Designing a minibinder against a YbjN domain-containing protein from Rothia

This site on a YbjN domain-containing protein from Rothia asks a binder to cover greasy and charged groups at once. It is formed mostly by β-strands, where leucines and aromatic rings lie among acids and an arginine, with acidic loops alongside. Burying the nonpolar surface is generally favorable, but any charge covered with it loses water and needs a partner in return.

The target sequence is: MGFFDSVQPVVAAAPPASQERLFEALRRLELNYTVDEFDTPIAHYDYGYLLYMLADNQLTVRATFHGSMPTEALPHLSMFAHQWNQFRPYLAAFPLVLGEEGQEFALLTSEQTYPLAAGATDEQLDLMLRGATEAALELFSEIANTFGPTESGE

The starting binder, three helices in 65 residues, is: SRELVDKAVRLIFKIPFGNPKHDELLREANKVLAELRRRVDDGDDDEEPEELVRKVKSIVRRANR

Modelled complex:
């Protein structure tokens, strides 16, 4: 618990995270991504997409499965997410409800958040991004296996 | 078009979750998304759907300022 507290004064300066360093890390990992109008990289996969967001000294990797689901499925989606999270302490999977009453729908989503106020080395950024990406792809596969290759929004 | 709905959803996903300020902005964006989906479902292809996407974009900018 306090191990890092006892060695804090020796920590070599880790450079601040920046949008440029985020893009460089994604290129080092050889990820195929597009960039939106807010300079957010988006990695697209068969089952979903990942947003890599750097803001407020925090890296957030948010993944969304493509298939929308009816809100009647929320108890099953919540059970799935709960079971998934039991073994992955650094990833939060959850169903997200969008829309308004009468036309609500659910998307299975995951989020990993990394505090970067103390900066990060390139190796630390690569590890965070690789881990978050691999975890999201694992989640996508399990969602597809659990709910099948059904038509989106049946 | 449905591409406009997909874009709006992706924009909404840029709003941070989990605090009252962002929750209010998310609710605002969901109202706009619902209107956009209704117009797209009705086959409305005037310029109003694109204005609704711009509205979502504005909400996202406020969330990330």
């Amino acid at each position: 618990m306090g191990f890092f507290d006892s060695v804090q004064p020796v920590v070599a300066a880790a450079p601040p995270a920046s949008q440029e360093r985020l893009f460089e890390a994604l290129r080092r990992l050889e990820l195929n991504y597009t960039v939106d109008e807010f300079d957010t990289p988006i990695a697209h996969y068969d089952y979903g997409y990942l947003l890599y967001m750097l803001a407020d000294n925090q890296l957030t990797v948010r993944a969304t499965f493509h298939g929308s689901m009816p809100t009647e499925a929320l108890p099953h989606l919540s059970m799935f997410a709960h079971q998934w999270n039991q073994f992955r302490p650094y990833l939060a999977a959850f169903p997200l409800v969008l829309g308004e009453e009468g036309q609500e729908f659910a998307l299975l989503t995951s989020e990993q958040t990394y505090p970067l106020a103390a900066g990060a080395t390139d190796e630390q950024l690569d590890l965070m991004l690789r881990g978050a990406t691999e975890a999201a792809l694992e989640l996508f596969s399990e969602i597809a296996n659990t709910f099948g290759p059904t038509e989106s929004g049946e | 078009s449905r591409e406009l709905v997909d874009k709006a959803v992706r924009l909404i996903f840029k709003i941070p979750f989990g605090n009252p300020k962002h929750d209010e902005l998310l609710r605002e964006a969901n109202k706009v998304l619902a209107e956009l989906r209704r117009r797209v479902d009705d086959g409305d292809d005037d310029e109003e759907p694109e204005e609704l996407v711009r509205k979502v974009k504005s909400i996202v900018r406020r969330a990330n300022r």

All structures and binding effects described here are computed, and none has been measured. Each variant is built on the running best, initially the starting design, and compared with it.

1. The first variant is Lys57Glu/Arg61Met, in the binder's third helix. Lys57 forms a salt bridge with target Glu37, and Arg61 rests against target Phe38. Grafting these swaps onto the running best is predicted to loosen its grip on the target. The variant has no reliably modelled pose, so its contacts cannot be read. Putting an acid where a lysine paired with Glu37 is a plausible cause, but the two swaps are not tested separately.

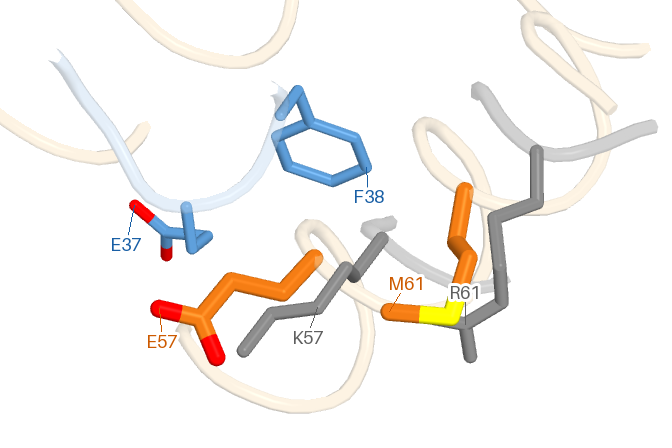
Lys57Glu/Arg61Met is shown near target Glu37 and Phe38, with old side chains in gray, new ones in orange and target residues in blue. Each close-up shows one of several predicted models, with close polar atoms joined by dashes; a bond that most other predictions lack is treated as absent in the text.

2. Ala34Tyr/Arg37Asp changes the second helix. Binder Ala34 touches target Glu100, while binder Arg37 hydrogen bonds to the backbone of target Gln103 and lies against Phe105. This variant is predicted to show much weaker binding than the running best. Its placement on the target is uncertain. Aspartate is probably too short to replace the arginine and brings negative charge toward an acidic loop, while tyrosine may crowd that loop. Either could account for the loss.

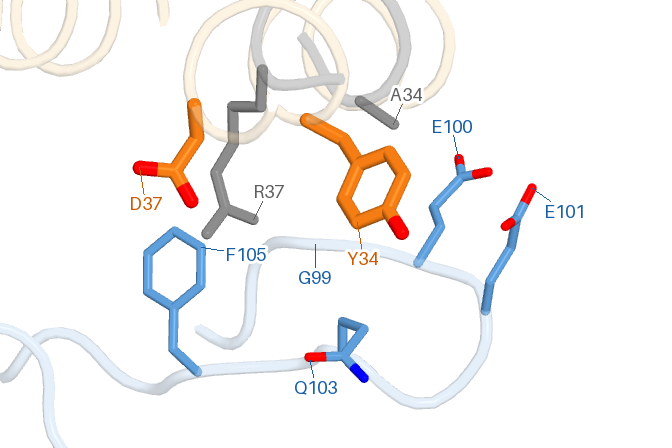
Ala34Tyr/Arg37Asp is shown with target Gly99, Glu100, Glu101, Gln103 and Phe105.

3. Asn30Thr alters a second-helix residue that contacts target Leu98 and Gly99 and hydrogen bonds to the Gly99 backbone. After this swap, the predicted affinity for the target is lower. No trustworthy pose emerges. Threonine can still donate a hydrogen bond, so the trouble may be its branched β-carbon, which is awkward in a helix and could obstruct a close approach to the target's backbone.

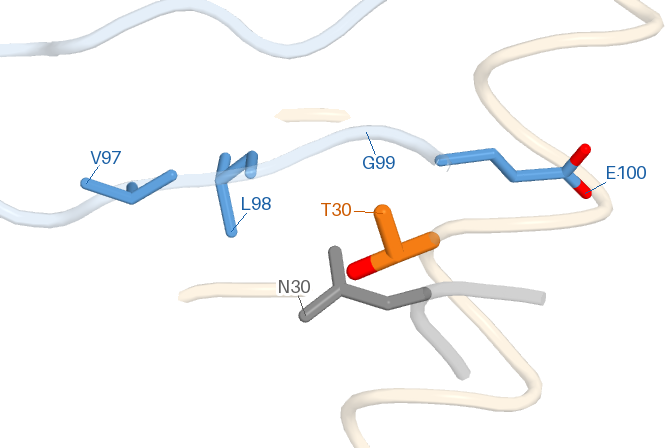
Asn30Thr is shown beside target Val97, Leu98, Gly99 and Glu100.

4. Lys14Met falls at the end of the first helix. Lys14 makes a salt bridge with target Asp36, hydrogen bonds to Thr40 and leans against Phe38. In terms of binding the target, the swap is expected to make the binder inferior to the running best. The modelling does not settle on a dependable arrangement. Methionine mimics the nonpolar stem of lysine but lacks its charged tip, which suggests that the polar interactions are what matter here.

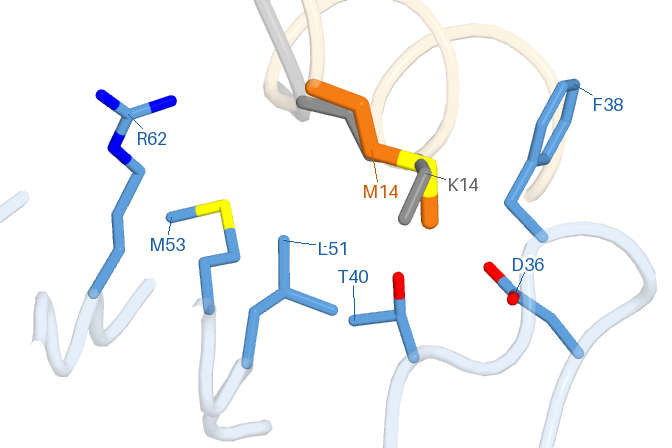
Lys14Met is shown with target Asp36, Phe38, Thr40, Leu51, Met53 and Arg62.

5. Phe13Met changes the neighboring first-helix residue. Phe13 lies against target Arg62, Thr64, Leu96, Leu107 and Thr109, and makes a backbone hydrogen bond to Arg62. Predicted binding to the target after the swap: greatly improved. Met13 keeps the hydrogen bond and the same neighbors, apart from Leu107 in this model, so the gain does not come from additional partners. A slim, flexible chain probably fits this patch of sheet more comfortably than a rigid ring. The variant becomes the running best.

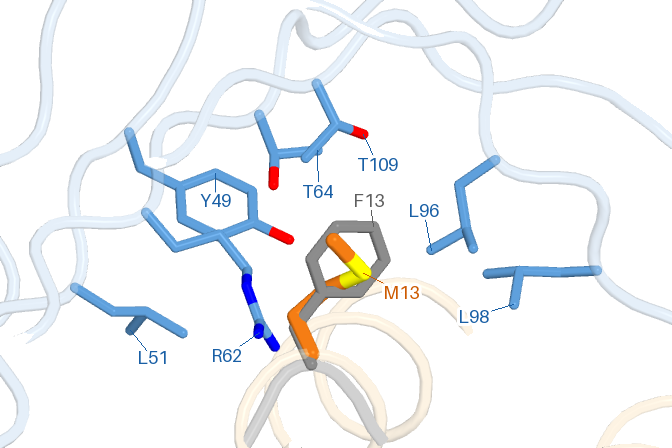
Phe13Met is shown among target residues including Arg62, Thr64, Leu96 and Thr109.

6. Arg2Met/Arg38Glu replaces two peripheral arginines. Binder Arg2, in the first helix, has no lasting contact with the target, and binder Arg38, in the second, only grazes target Gln103. Grafting the pair onto the running best is expected to leave its grip essentially unchanged. Neither new residue engages the target steadily, although binder Arg37 gains a hydrogen bond to Gln103. These positions seem too far out for their charge to count for much, and the swaps are not kept.

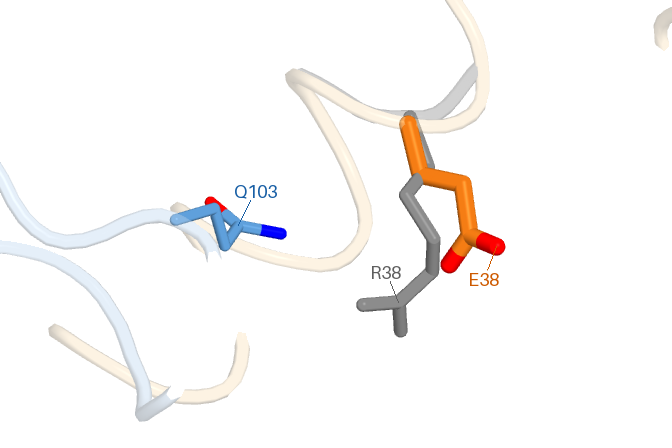
Arg38Glu is shown near target Gln103.

7. Arg61Trp puts a large aromatic group where the third-helix arginine meets target Phe38. The variant is predicted to bind on par with the running best. Tryptophan rests against the same ring and finds no further partner. Position 61 therefore does not appear to need a positive charge, which points, without proof, toward Lys57Glu as the culprit in the first variant. Arg61 stays.

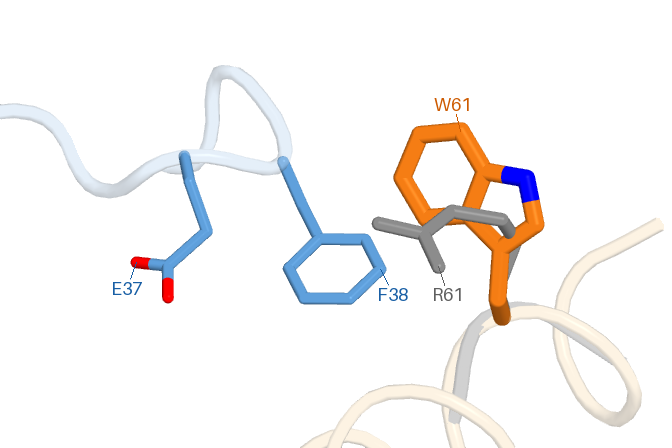
Arg61Trp is shown beside target Glu37 and Phe38.

8. Val9Ile adds a carbon to a first-helix residue that, in the running best, only brushes target Tyr49, Leu98, Phe105 and Leu107. After the swap, the computed affinity is about the same. Ile9 makes firmer contact with Phe105, so there is evidently room for it, but the extra buried surface may be too small to matter. Valine is retained.

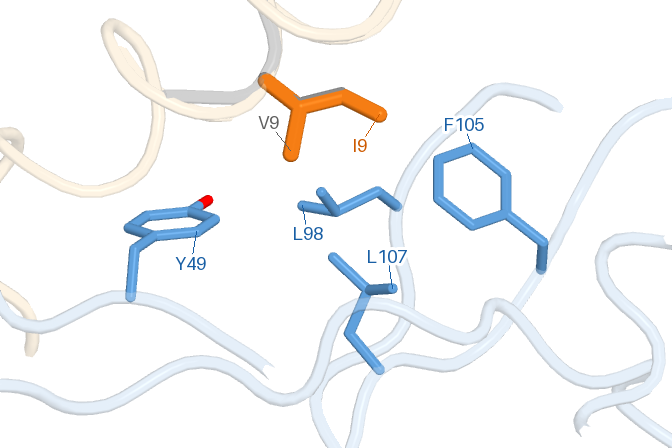
Val9Ile is shown with target Tyr49, Leu98, Phe105 and Leu107.

9. Lys31Arg/Ala34Asn changes two second-helix residues that both touch target Glu100. In modelled binding to the target, the pair leaves the binder level with the running best. Arg31 has no steady partner, whereas Asn34 meets Gly99 and Glu100 and hydrogen bonds to the Glu100 backbone. Elsewhere, binder Ile12 reaches target Leu98, and binder Arg38 forms a salt bridge with Glu100. Polar contacts on an exposed loop compete with water, which may be why they bring no net gain. Neither swap is carried forward.

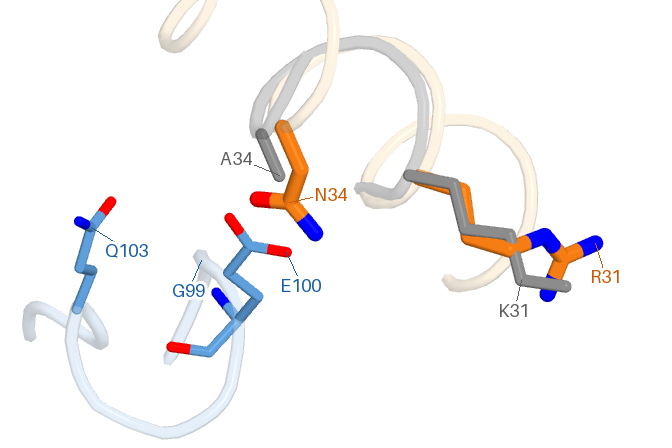
Lys31Arg/Ala34Asn is shown with target Gly99, Glu100 and Gln103.

10. Next comes Ile15Leu/Asn30Ser. Ile15, in the loop after the first helix, makes a backbone hydrogen bond to target Arg62, and Asn30 contacts target Leu98 and bonds to Gly99. Predicted binding after these swaps: unchanged, tentatively. Both hydrogen bonds survive. Ser30 gives up Leu98, but binder Ile12 now touches it, and binder Ala34 reaches Gly99. Tolerance of serine fits the idea that threonine suffered from its branching, although that was tested in a different background. The running best stands.

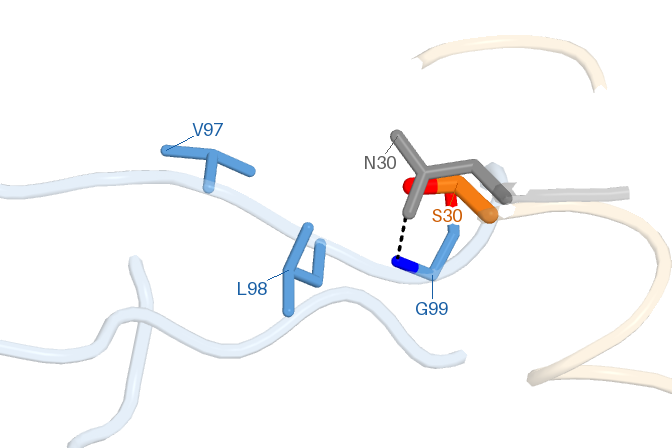
Asn30Ser is shown beside target Val97, Leu98 and Gly99.

11. Val60Gln replaces a third-helix valine that sits against target Phe38. Grafting it onto the running best is predicted to loosen its grip severely. Gln60 hardly reaches the ring. Valine, together with binder Leu11 and the stems of Lys14 and Arg61, gives Phe38 a nonpolar cradle, and a longer side chain ending in an amide probably spoils that fit.

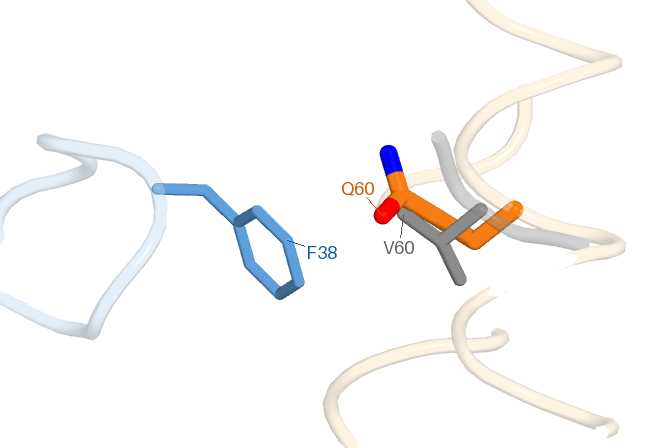
Val60Gln is shown next to target Phe38.

12. Lys7Arg/Phe17Arg introduces two arginines. Lys7, in the first helix, forms a salt bridge with target Glu37, and Phe17, in the following loop, covers target Arg62, Phe94 and Leu96. The variant is predicted to show stronger binding than the running best. Arg7 preserves the Glu37 bridge. Arg17 leaves Leu96 but still lies along Arg62 and Phe94, and adds a salt bridge to target Glu111, which may offset the like charge of nearby Arg62. Binder Val9 gains contact with Leu98 and binder Arg37 a hydrogen bond to Gln103, while Met13 loses Thr109 and Ile15 its bond to Arg62. The new salt bridge is an attractive explanation, but neither swap is isolated. Both enter the running best.

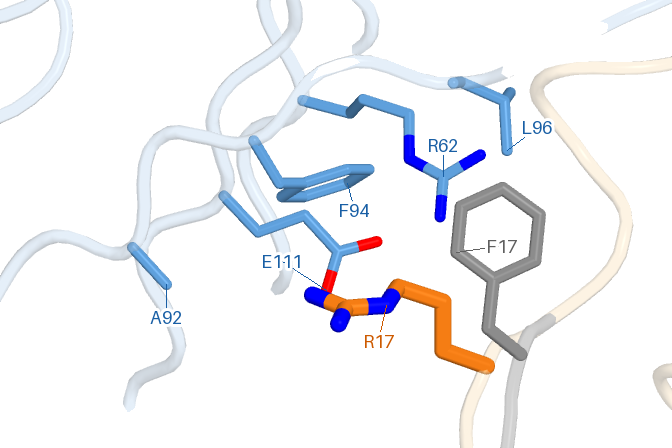
Phe17Arg is shown with target Arg62, Ala92, Phe94, Leu96 and Glu111.

13. Met13Phe restores the original ring in this new background, where Met13 touches target Arg62, Leu96 and Leu107 and makes a backbone hydrogen bond to Arg62. After the swap, the predicted affinity is far lower. Phe13 contacts Leu51, Arg62 and Leu96, but the hydrogen bond is gone. Binder Arg17 loses its packing against Arg62 and Phe94, and Lys14 parts from target Met53. Fresh contacts from binder Arg10 to Ile42 and Ala34 to Gly99 do not compensate. The ring seems to disturb how its neighbors sit, and methionine is now favored in both backgrounds.

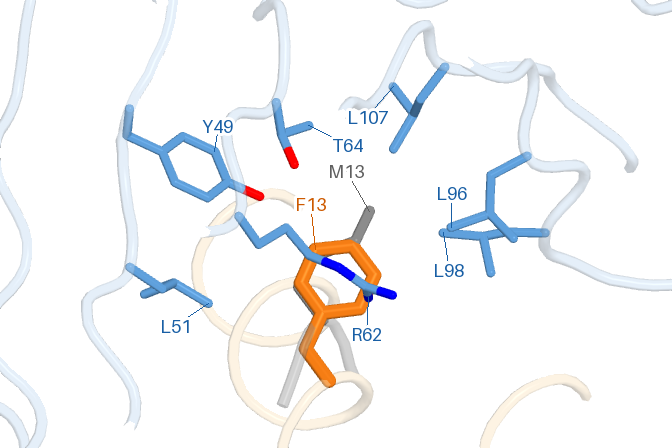
Met13Phe is shown among target residues including Leu51, Arg62, Leu96 and Leu107.

14. Asp42Ala/Lys57Ile removes two charges. Binder Asp42, in the second helix, has no regular target partner, while Lys57 lies against target Glu37 and Phe38 and forms a salt bridge with the former. In binding terms, the pair is expected to make the binder inferior to the running best. Ala42 stays clear of the target, and Ile57 keeps both neighbors but cannot form the bridge. Binder Arg10, Met13 and Lys14 pick up contacts, while Arg17 packs less well against target Arg62 and Glu111. Both variants that remove Lys57 fare worse, suggesting that its charge matters, though each includes another swap.

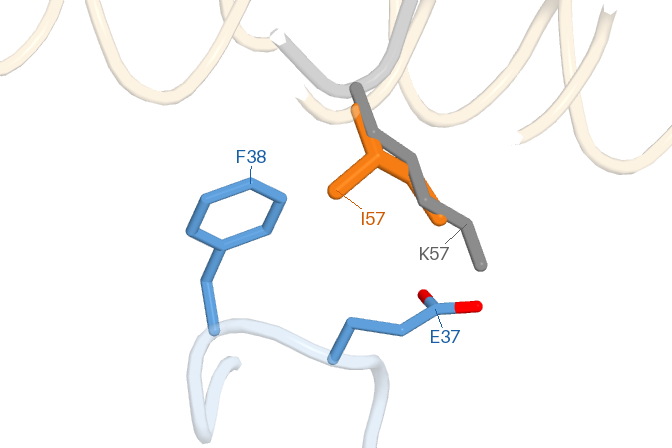
Lys57Ile is shown beside target Glu37 and Phe38.

15. Asp6Asn/Ile15Ala changes a first-helix aspartate with no stable target contact and the loop isoleucine, which now only skims target Arg62. Predicted binding after these swaps: sharply reduced. Asn6 remains unengaged, and Ala15 actually regains the backbone hydrogen bond to Arg62. Despite some other new contacts, binder Met13 and Arg17 lose their packing against Arg62, and Arg17 also loses it against Glu111. The swapped residues' own contacts do not explain the drop. Since leucine was tolerated at 15, a bulky side chain may support the binder's loop, but Asp6Asn could also contribute.

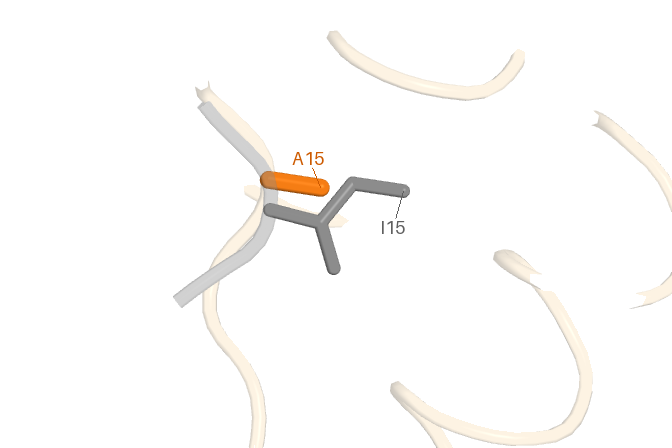
Ile15Ala is shown with no target residue close enough to be drawn.

16. Arg2Tyr returns to the binder's N-terminus, where the arginine has no persistent target contact. Grafting it onto the running best is expected to leave its grip as it was. Tyrosine finds no steady partner either, as would suit a position outside the interface, and it is not adopted.

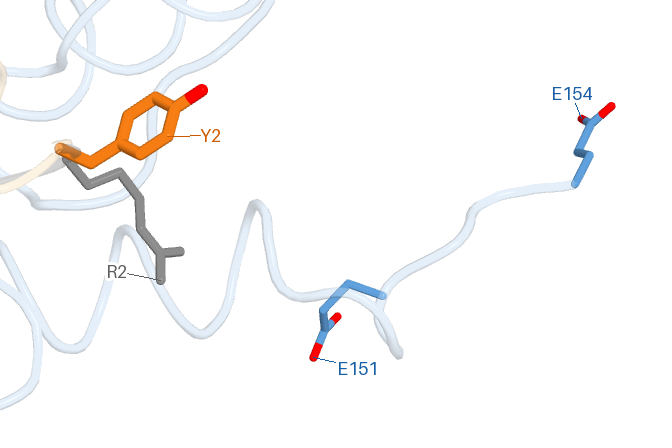
Arg2Tyr is shown with target Glu151 and Glu154.

17. Arg2Gln/Ile59Val changes the same position along with a third-helix isoleucine, neither of which consistently touches the target. The variant is predicted to show binding on par with the running best. Both new residues also stay out of the interface. Position 2 appears indifferent to the chemistries tried, and trimming position 59 seems tolerable. The swaps are not kept.

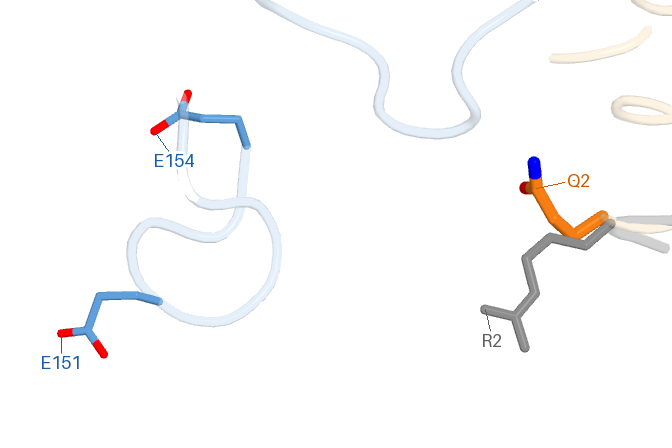
Arg2Gln is shown with target Glu151 and Glu154.

The best design overall is variant 12, which carries Lys7Arg/Phe13Met/Phe17Arg. Its interface is modelled with confidence, and it is predicted to bind far better than the starting design.

Its sequence is: SRELVDRAVRLIMKIPRGNPKHDELLREANKVLAELRRRVDDGDDDEEPEELVRKVKSIVRRANR

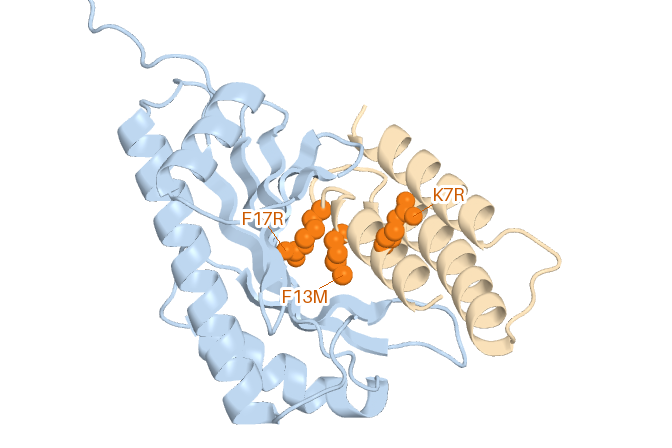
The final complex is shown with the target in pale blue, the binder in pale orange and the side chains that differ from the start as orange spheres.

For this target, the predictions favor a close nonpolar fit bordered by well-placed positive charges. The clearest preferences are methionine over phenylalanine at binder position 13, against target Arg62 and Leu96, and a compact hydrophobe such as valine at 60, against target Phe38. Lys14 is favored for target Asp36 and Thr40. With less certainty, so are basic residues at binder 7 and 57 for target Glu37, and arginine at 17 for target Glu111.

Along the second helix, the models favor asparagine or serine at binder 30 for the target's Gly99 backbone, a modest side chain at 34, and arginine at 37 for target Gln103 and Phe105. Binder positions 2, 9, 31, 38, 59 and 61 accept the swaps in the neutral variants without predicted gain. The predictions argue against phenylalanine at 13, loss of charge at 14, threonine at 30 and glutamine at 60. On the weaker evidence of paired swaps, they also discourage acids at 37 or 57, tyrosine at 34 and shrinking the hydrophobe at 15.